The target is a PqqD family protein from Prevotellaceae: MKIKDIFEEELIGTDKVMVSLDNNVLNGIVRANETASYIISCLKQDTTEDNIVFSICEKYNVDIELARKGVVKILSQLRELNLLEE

The starting antibody Fv, numbered sequentially along each chain: VH: QVQLQESGPGLVKPSETLSLTCSVSGASISDFNLIWIRQPAGKGLEWIGRFHSSGSAKYNPSLRSRVTMSVDTSKNQFSLKLTSVTAADTAVYYCARVDVSPDTGKLFDYWGQGTLVTVSS VL: DIQMTQSPATLSASVGDRVSITCRASQSLEIMLAWYQQKPGKAPKLLIYKASTLQSGVPSRFSGSGSGSEFTLTISSLQPDDFAIYYCQQQYSFPRTFGQGTKVEIK

Backbone model:
Amino acid sequence: MKIKDIFEEELIGTDKVMVSLDNNVLNGIVRANETASYIISCLKQDTTEDNIVFSICEKYNVDIELARKGVVKILSQLRELNLLEE
Amino acid sequence: QVQLQESGPGLVKPSETLSLTCSVSGASISDFNLIWIRQPAGKGLEWIGRFHSSGSAKYNPSLRSRVTMSVDTSKNQFSLKLTSVTAADTAVYYCARVDVSPDTGKLFDYWGQGTLVTVSS
Amino acid sequence: DIQMTQSPATLSASVGDRVSITCRASQSLEIMLAWYQQKPGKAPKLLIYKASTLQSGVPSRFSGSGSGSEFTLTISSLQPDDFAIYYCQQQYSFPRTFGQGTKVEIK
């Protein structure tokens, strides 16, 4: 899975603001907090849910169950917005 | 090039506190996870804990009552304290850094050389 | 704590042999397993992470396989430089735990 390459991005503090360059896919912007921004950066190359969970566990001091729950939530939100290539 | 170096007393008396420092060169520790691992003679590796420079920590429950980890960002250093030591705490102590590169997805690992701490009267 | 059990404890083989080391966990790790090599007087060196991902700079004769609770490190053609102790480590839960080690000796 991979995020669609349709964004111009800017950091505002620890948040990422992503402006769609393809109104056919998304007409608007996405604002991602620090954790969502990190997950999105993992999605810049083809990857898996398990790989993203591993990366979260290595970056943050969280248990795998909590990490997976957060990753699944963010991936679900990206799928609802039609932003994933699977 | 990131380098880690353990330092501290090589000999500690029973019931006293073992204190070690991990000095980091070649990178800022402002967003840095440091891991402490020890290896008793004739035994395998034991994970002591992981400490982020922000103050977030995970400790091995078997050592939690005796272990404290900390950071001094002005010195680019992490510290380990282990109280009430016994002969069972004699080991080589390592500090290590583990990061995932978002560009490549690869796991970096950097280890210090290790320092032997002997607990003896 | 997740208990990690390696087998064999000692492995003797000739240069050029294909050798395998097994690591079993007391519960599922999914793919959250690493392999380390340690030579006398040196710190451990990461070989494999996420069960099968080869660390940069590690020779391609090393490979990892498995998922869940059973994992294998394989050296496809044993070299003199591979004489060391090998450890598995689970990265699934805290505290991280290691196997007891496998010493690889050249016959």

Every structure and every effect on binding described here is computed, not measured.

## Heavy S56T + D103L

Heavy S56 in CDR-H2 hydrogen bonds through its backbone to target N61, as heavy D103 in CDR-H3 does to target Q45. The double mutant is predicted to bind worse. It has no reliable pose, and neither mutation can be singled out as the cause.

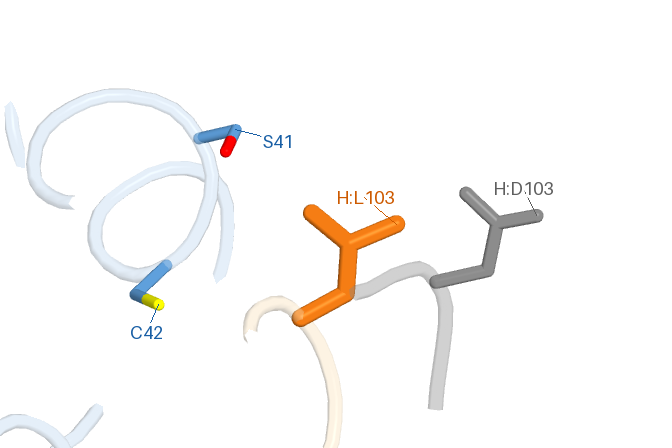
Heavy D103L overlaid on the parent's pose near target S41 and C42, with the old side chain gray, the new one orange and the target blue. Dashes in these pictures mark polar contacts in a single prediction; the text follows the consensus of the predictions, so the two can differ.

## Heavy N33R + P102M

Heavy N33 in CDR-H1 hydrogen bonds to the backbone of target E58 and K59, while heavy P102 in CDR-H3 grazes target S41. The modelled interface deteriorates sharply, leaving the pose uncertain. Arginine may be too long for those backbone bonds, though replacing proline could also loosen the loop.

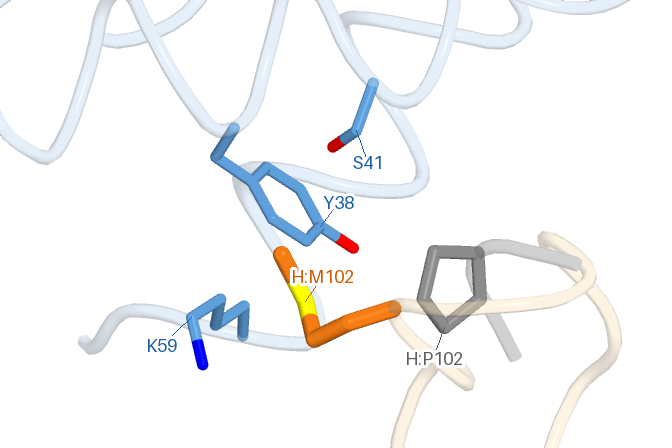
Heavy P102M overlaid on the parent's pose, with target Y38, S41 and K59.

## Heavy V100I

Heavy V100 in CDR-H3 rests against target F54, S55 and E58, all on one helix. With isoleucine, the modelled interaction gets weaker. No dependable pose emerges, but a loss from one extra carbon suggests a tight fit.

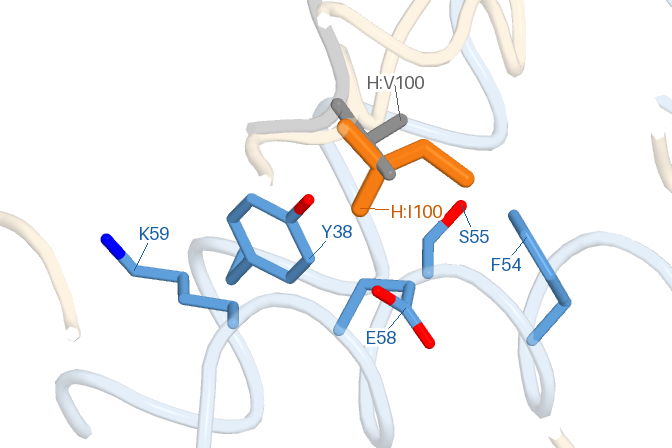
Heavy V100I overlaid on the parent's pose, with target F54, S55 and E58.

## Heavy V100F

An aromatic ring now replaces the same valine beside target F54, S55 and E58. The predicted loss is large. The pose is again unresolved, but the trend from isoleucine to phenylalanine is consistent with crowding.

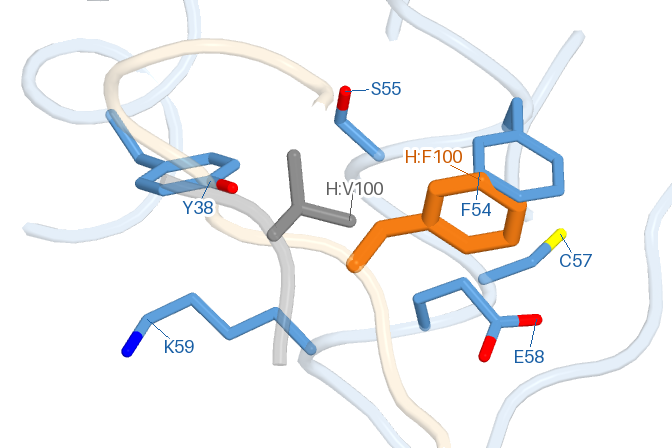
Heavy V100F overlaid on the parent's pose, with target Y38, F54, S55 and E58.

## Light Q91F

Light Q91 in CDR-L3 lies against target F54. The phenylalanine mutant is predicted to bind much worse and cannot be placed with confidence. Several binder side chains already surround target F54, so a rigid ring may not fit.

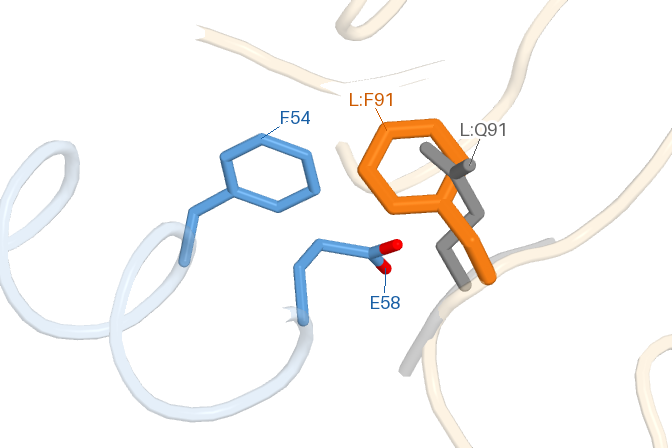
Light Q91F with target F54 and E58.

## Heavy R50L + light F94M

Heavy R50 in CDR-H2 forms a salt bridge with target E58 and hydrogen bonds to target N61 and the backbone of target C57 and Y60. Light F94 in CDR-L3 leans on target N61 and V62. The modelled interaction weakens, and no reliable pose remains. Leucine cannot make arginine's polar bonds, a plausible cause, although methionine may contribute.

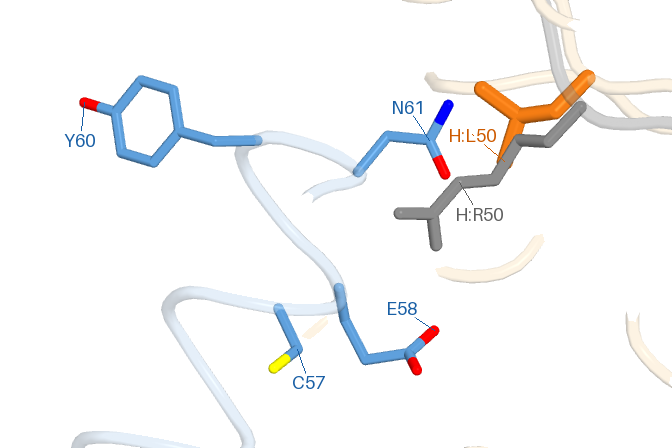
Heavy R50L with target C57, E58, Y60 and N61.

## Light Y92L

Light Y92 in CDR-L3 sits against target I64. Leucine brings a predicted loss. With the pose uncertain, one can only infer that a broad ring covers this hydrophobic spot better than a branched side chain.

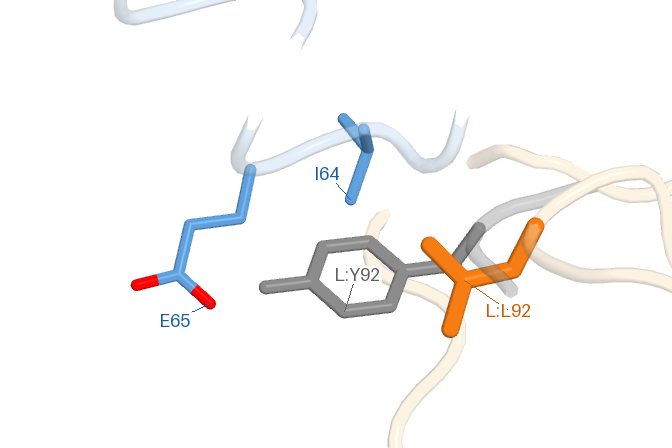
Light Y92L with target I64 and E65.

## Heavy V98M + light Y92L

Light Y92, the neighbor of target I64, again becomes leucine, while heavy V98 in CDR-H3, which only brushes target E58, becomes methionine. The modelled interface deteriorates greatly and has no trustworthy pose. The loss exceeds that of light Y92L alone, suggesting that methionine adds harm, perhaps through its length.

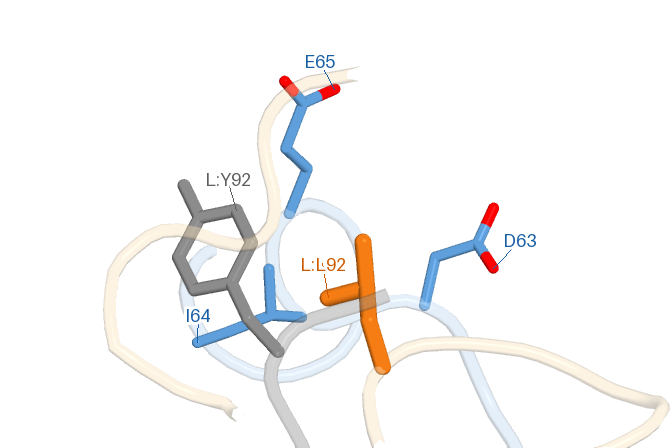
Light Y92L in the double mutant, with target D63, I64 and E65.

## Heavy D31N

Heavy D31 in CDR-H1 forms a salt bridge with target K59. The asparagine mutant is predicted to bind better and becomes the parent. Heavy N31 makes only light contact with target E34 and K59, so the contacts do not explain the gain. Removing a negative charge near target E34 may outweigh the lost salt bridge.

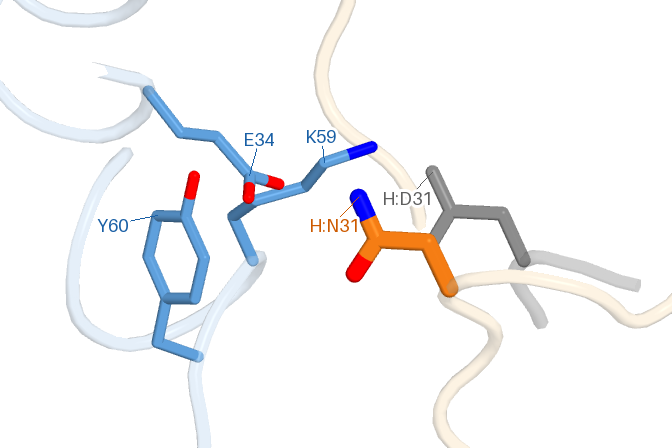
Heavy D31N with target E34, K59 and Y60.

## Light M32F + F94L

Light M32 in CDR-L1 contacts target F54 and I64, while light F94 in this parent only skims target N61, V62 and D63. The modelled interaction gets stronger, and both mutations are carried forward.

Light F32 keeps methionine's partners and also reaches target D50. Light L94 settles against target N61, and its backbone hydrogen bonds to target D63. Heavy R50 shifts its backbone partners, and heavy S56 loses its bond to target N61. Fuller coverage of the hydrophobic patch may help, but the credit belongs to the pair.

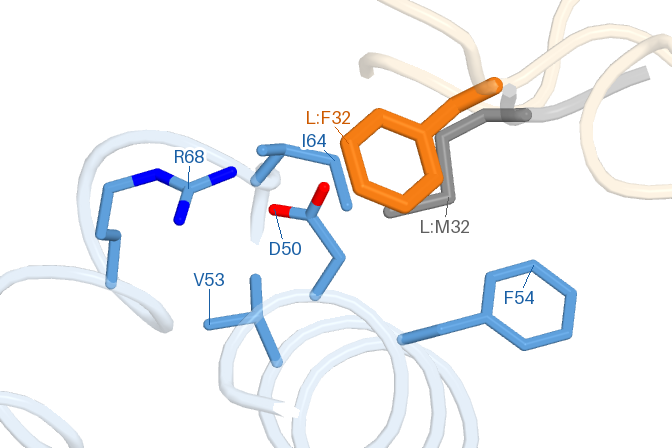
Light M32F with target D50, F54 and I64.

## Light E30Q

Light E30 in CDR-L1 forms a salt bridge with target R68 but also lies near the negative target D50. Predicted binding is essentially unchanged, and the parent stays. Glutamine hydrogen bonds to target R68, so the lost attraction and relieved repulsion may cancel.

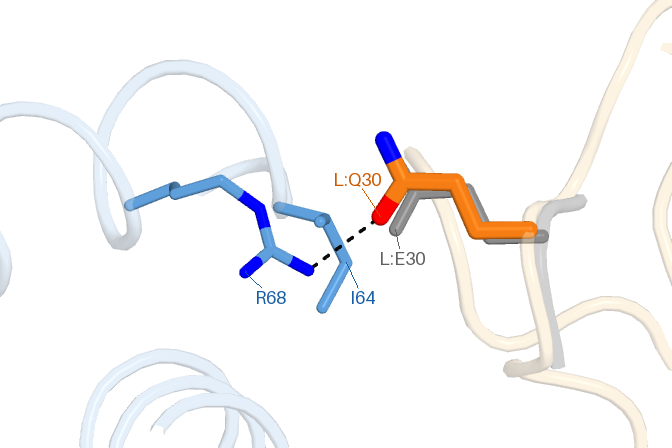
Light E30Q with target I64 and R68.

## Heavy S56M + light S93G

Heavy S56 now just grazes target N61, and light S93 in CDR-L3 rests on target D63. This mutant is predicted to bind worse. Methionine only brushes target Y60 and N61, glycine keeps little contact with target D63, and light L94 no longer lies against target N61. A looser CDR-L3 is one possible reason, but the mutations are not separated.

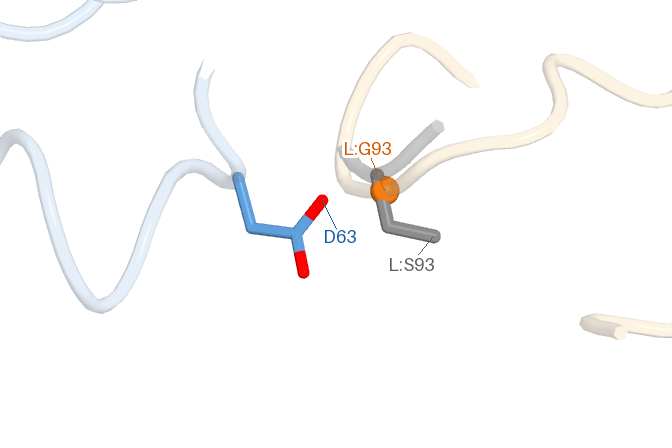
Light S93G with target D63.

## Light F32R + Y92R

Light F32 covers target D50, F54 and I64. Light Y92 contacts and hydrogen bonds to target I64 and E65, the bond to I64 running backbone to backbone. The predicted loss is large, and the pose becomes uncertain. Despite the nearby acidic residues, arginines probably suit this hydrophobic patch less well than rings do.

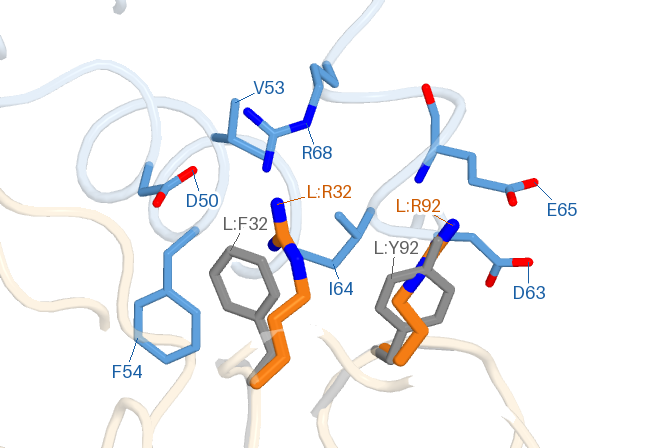
Light F32R + Y92R overlaid on the parent's pose, with target D50, F54, I64 and E65.

## Heavy G105H

Heavy G105 in CDR-H3 has no lasting contact with the target. With histidine the modelled interface improves, and this mutant becomes the parent.

The ring nestles against target C42, T47, N51 and I52 and hydrogen bonds to target T47 and S55. It appears to fill unused space where both polar and nonpolar groups are available. Elsewhere, heavy N31 gains a hydrogen bond to target E34, while heavy R50 loses its salt bridge to target E58 and heavy V100 its contact with target F54.

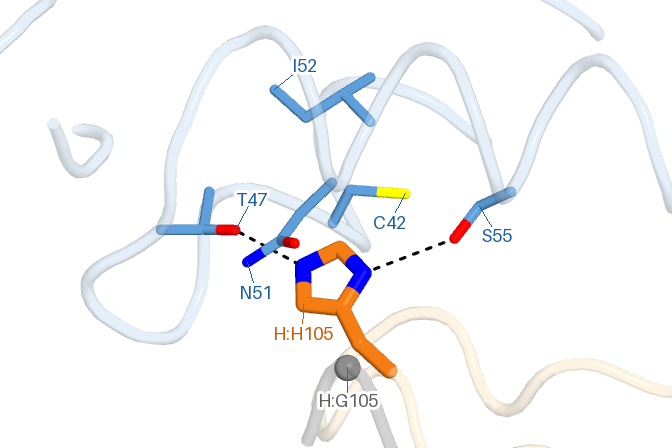
Heavy G105H with target C42, T47, N51, I52 and S55.

## Heavy L107Y

Heavy L107 in CDR-H3 lies against target F54. Tyrosine makes the modelled interaction weaker, even though it keeps that contact and adds a hydrogen bond to target E58. Heavy R50 loses bonds to target C57 and N61, so the larger ring may disturb the neighboring polar network.

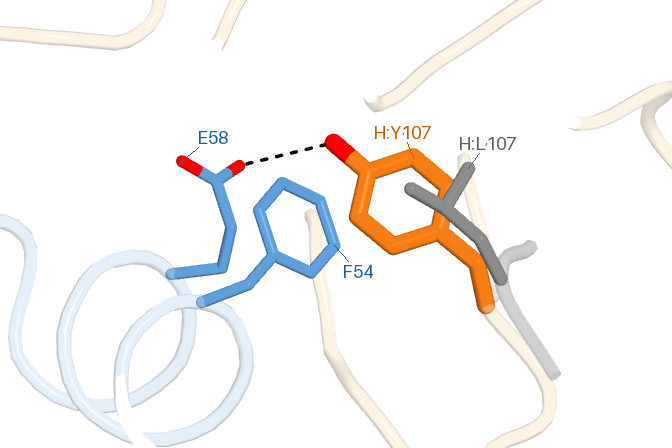
Heavy L107Y with target F54 and E58.

## Heavy L107G

Here the leucine beside target F54 gives way to a residue with no side chain. The mutant is predicted to bind far worse. Glycine makes no steady contact, and heavy N31, N33 and R50 each lose a hydrogen bond, despite some new contacts elsewhere. Taken with tyrosine, this suggests that the position needs a medium-sized hydrophobic group.

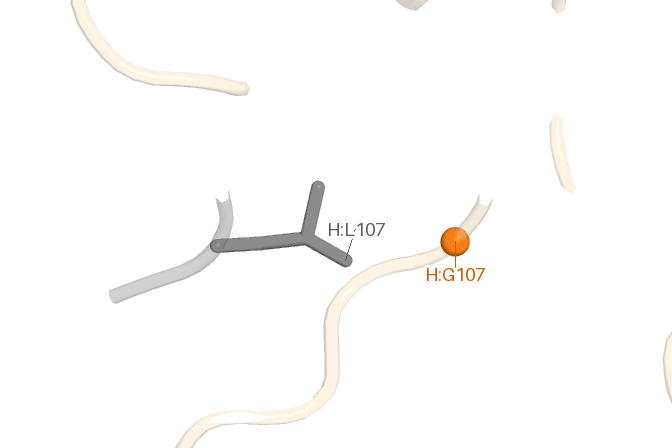
Heavy L107G, with the parent overlaid on the mutant's pose and no target residue close enough to draw.

## Light I31D + K50W

Light I31 in CDR-L1 touches target D50. Light K50 in CDR-L2 hydrogen bonds to target N51 and lies along target F54. The modelled interface deteriorates severely, and the antibody takes a different pose. Aspartate now pairs with target K69, while tryptophan contacts that lysine and bonds to the backbone of target E65. Adding negative charge and removing positive charge near target D50 may disfavor the original arrangement.

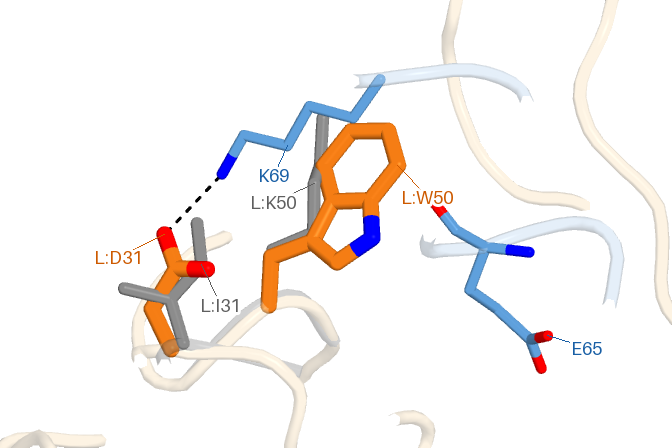
Light I31D + K50W, with the parent overlaid on the mutant's pose, near target E65 and K69.

## Heavy F32Y + K58R

Heavy F32 in CDR-H1 and heavy K58 in CDR-H2 make only glancing contact with target K59 and N61, respectively. The modelled interaction is about as strong as before, so the parent is kept. Tyrosine finds no steady partner and arginine still only grazes target N61, as might be expected of conservative changes at the rim.

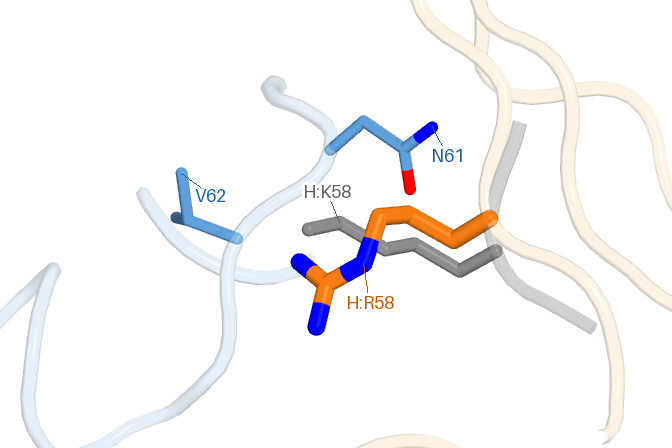
Heavy K58R with target N61 and V62.

## What the predictions favor

The best design carries heavy D31N + G105H and light M32F + F94L. It is predicted to bind far better than the start, with a confidently modelled interface.

Its sequence is: VH: QVQLQESGPGLVKPSETLSLTCSVSGASISNFNLIWIRQPAGKGLEWIGRFHSSGSAKYNPSLRSRVTMSVDTSKNQFSLKLTSVTAADTAVYYCARVDVSPDTHKLFDYWGQGTLVTVSS VL: DIQMTQSPATLSASVGDRVSITCRASQSLEIFLAWYQQKPGKAPKLLIYKASTLQSGVPSRFSGSGSGSEFTLTISSLQPDDFAIYYCQQQYSLPRTFGQGTKVEIK

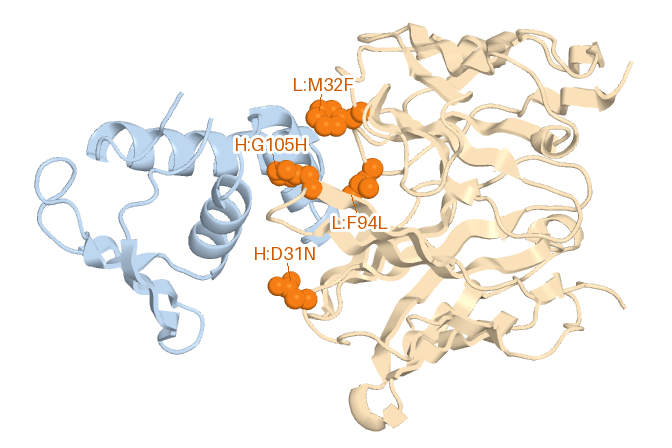
The final complex, with the target pale blue, the binder pale orange and the side chains that differ from the start as orange spheres.

The predictions favor close-fitting cover for target F54 and I64: leucine at heavy 107 and aromatic rings at light 32 and 92, with light Y49 and K50 alongside. Light F32 is supported only together with light L94. In CDR-H3, they favor compact valines at heavy 98 and 100, and histidine at heavy 105, which combines ring contact with hydrogen bonds to target T47 and S55.

The target stretch from C57 to V62 calls for hydrogen-bonding partners, largely for its backbone, supplied by heavy N33, R50, H52 and S56. Light R96 balances the charge of target E58. At heavy 31, near target E34 and K59, neutral asparagine is preferred to aspartate, whereas light 30 accepts glutamate or glutamine.

The changes to avoid are extra bulk at heavy 100 or light 91, tyrosine or glycine at heavy 107, and leucine at light 92. Paired arginines over the hydrophobic patch and light I31D + K50W near target D50 are also disfavored. An added hydrogen bond or salt bridge does not by itself bring a predicted gain, especially when the surrounding contacts give way.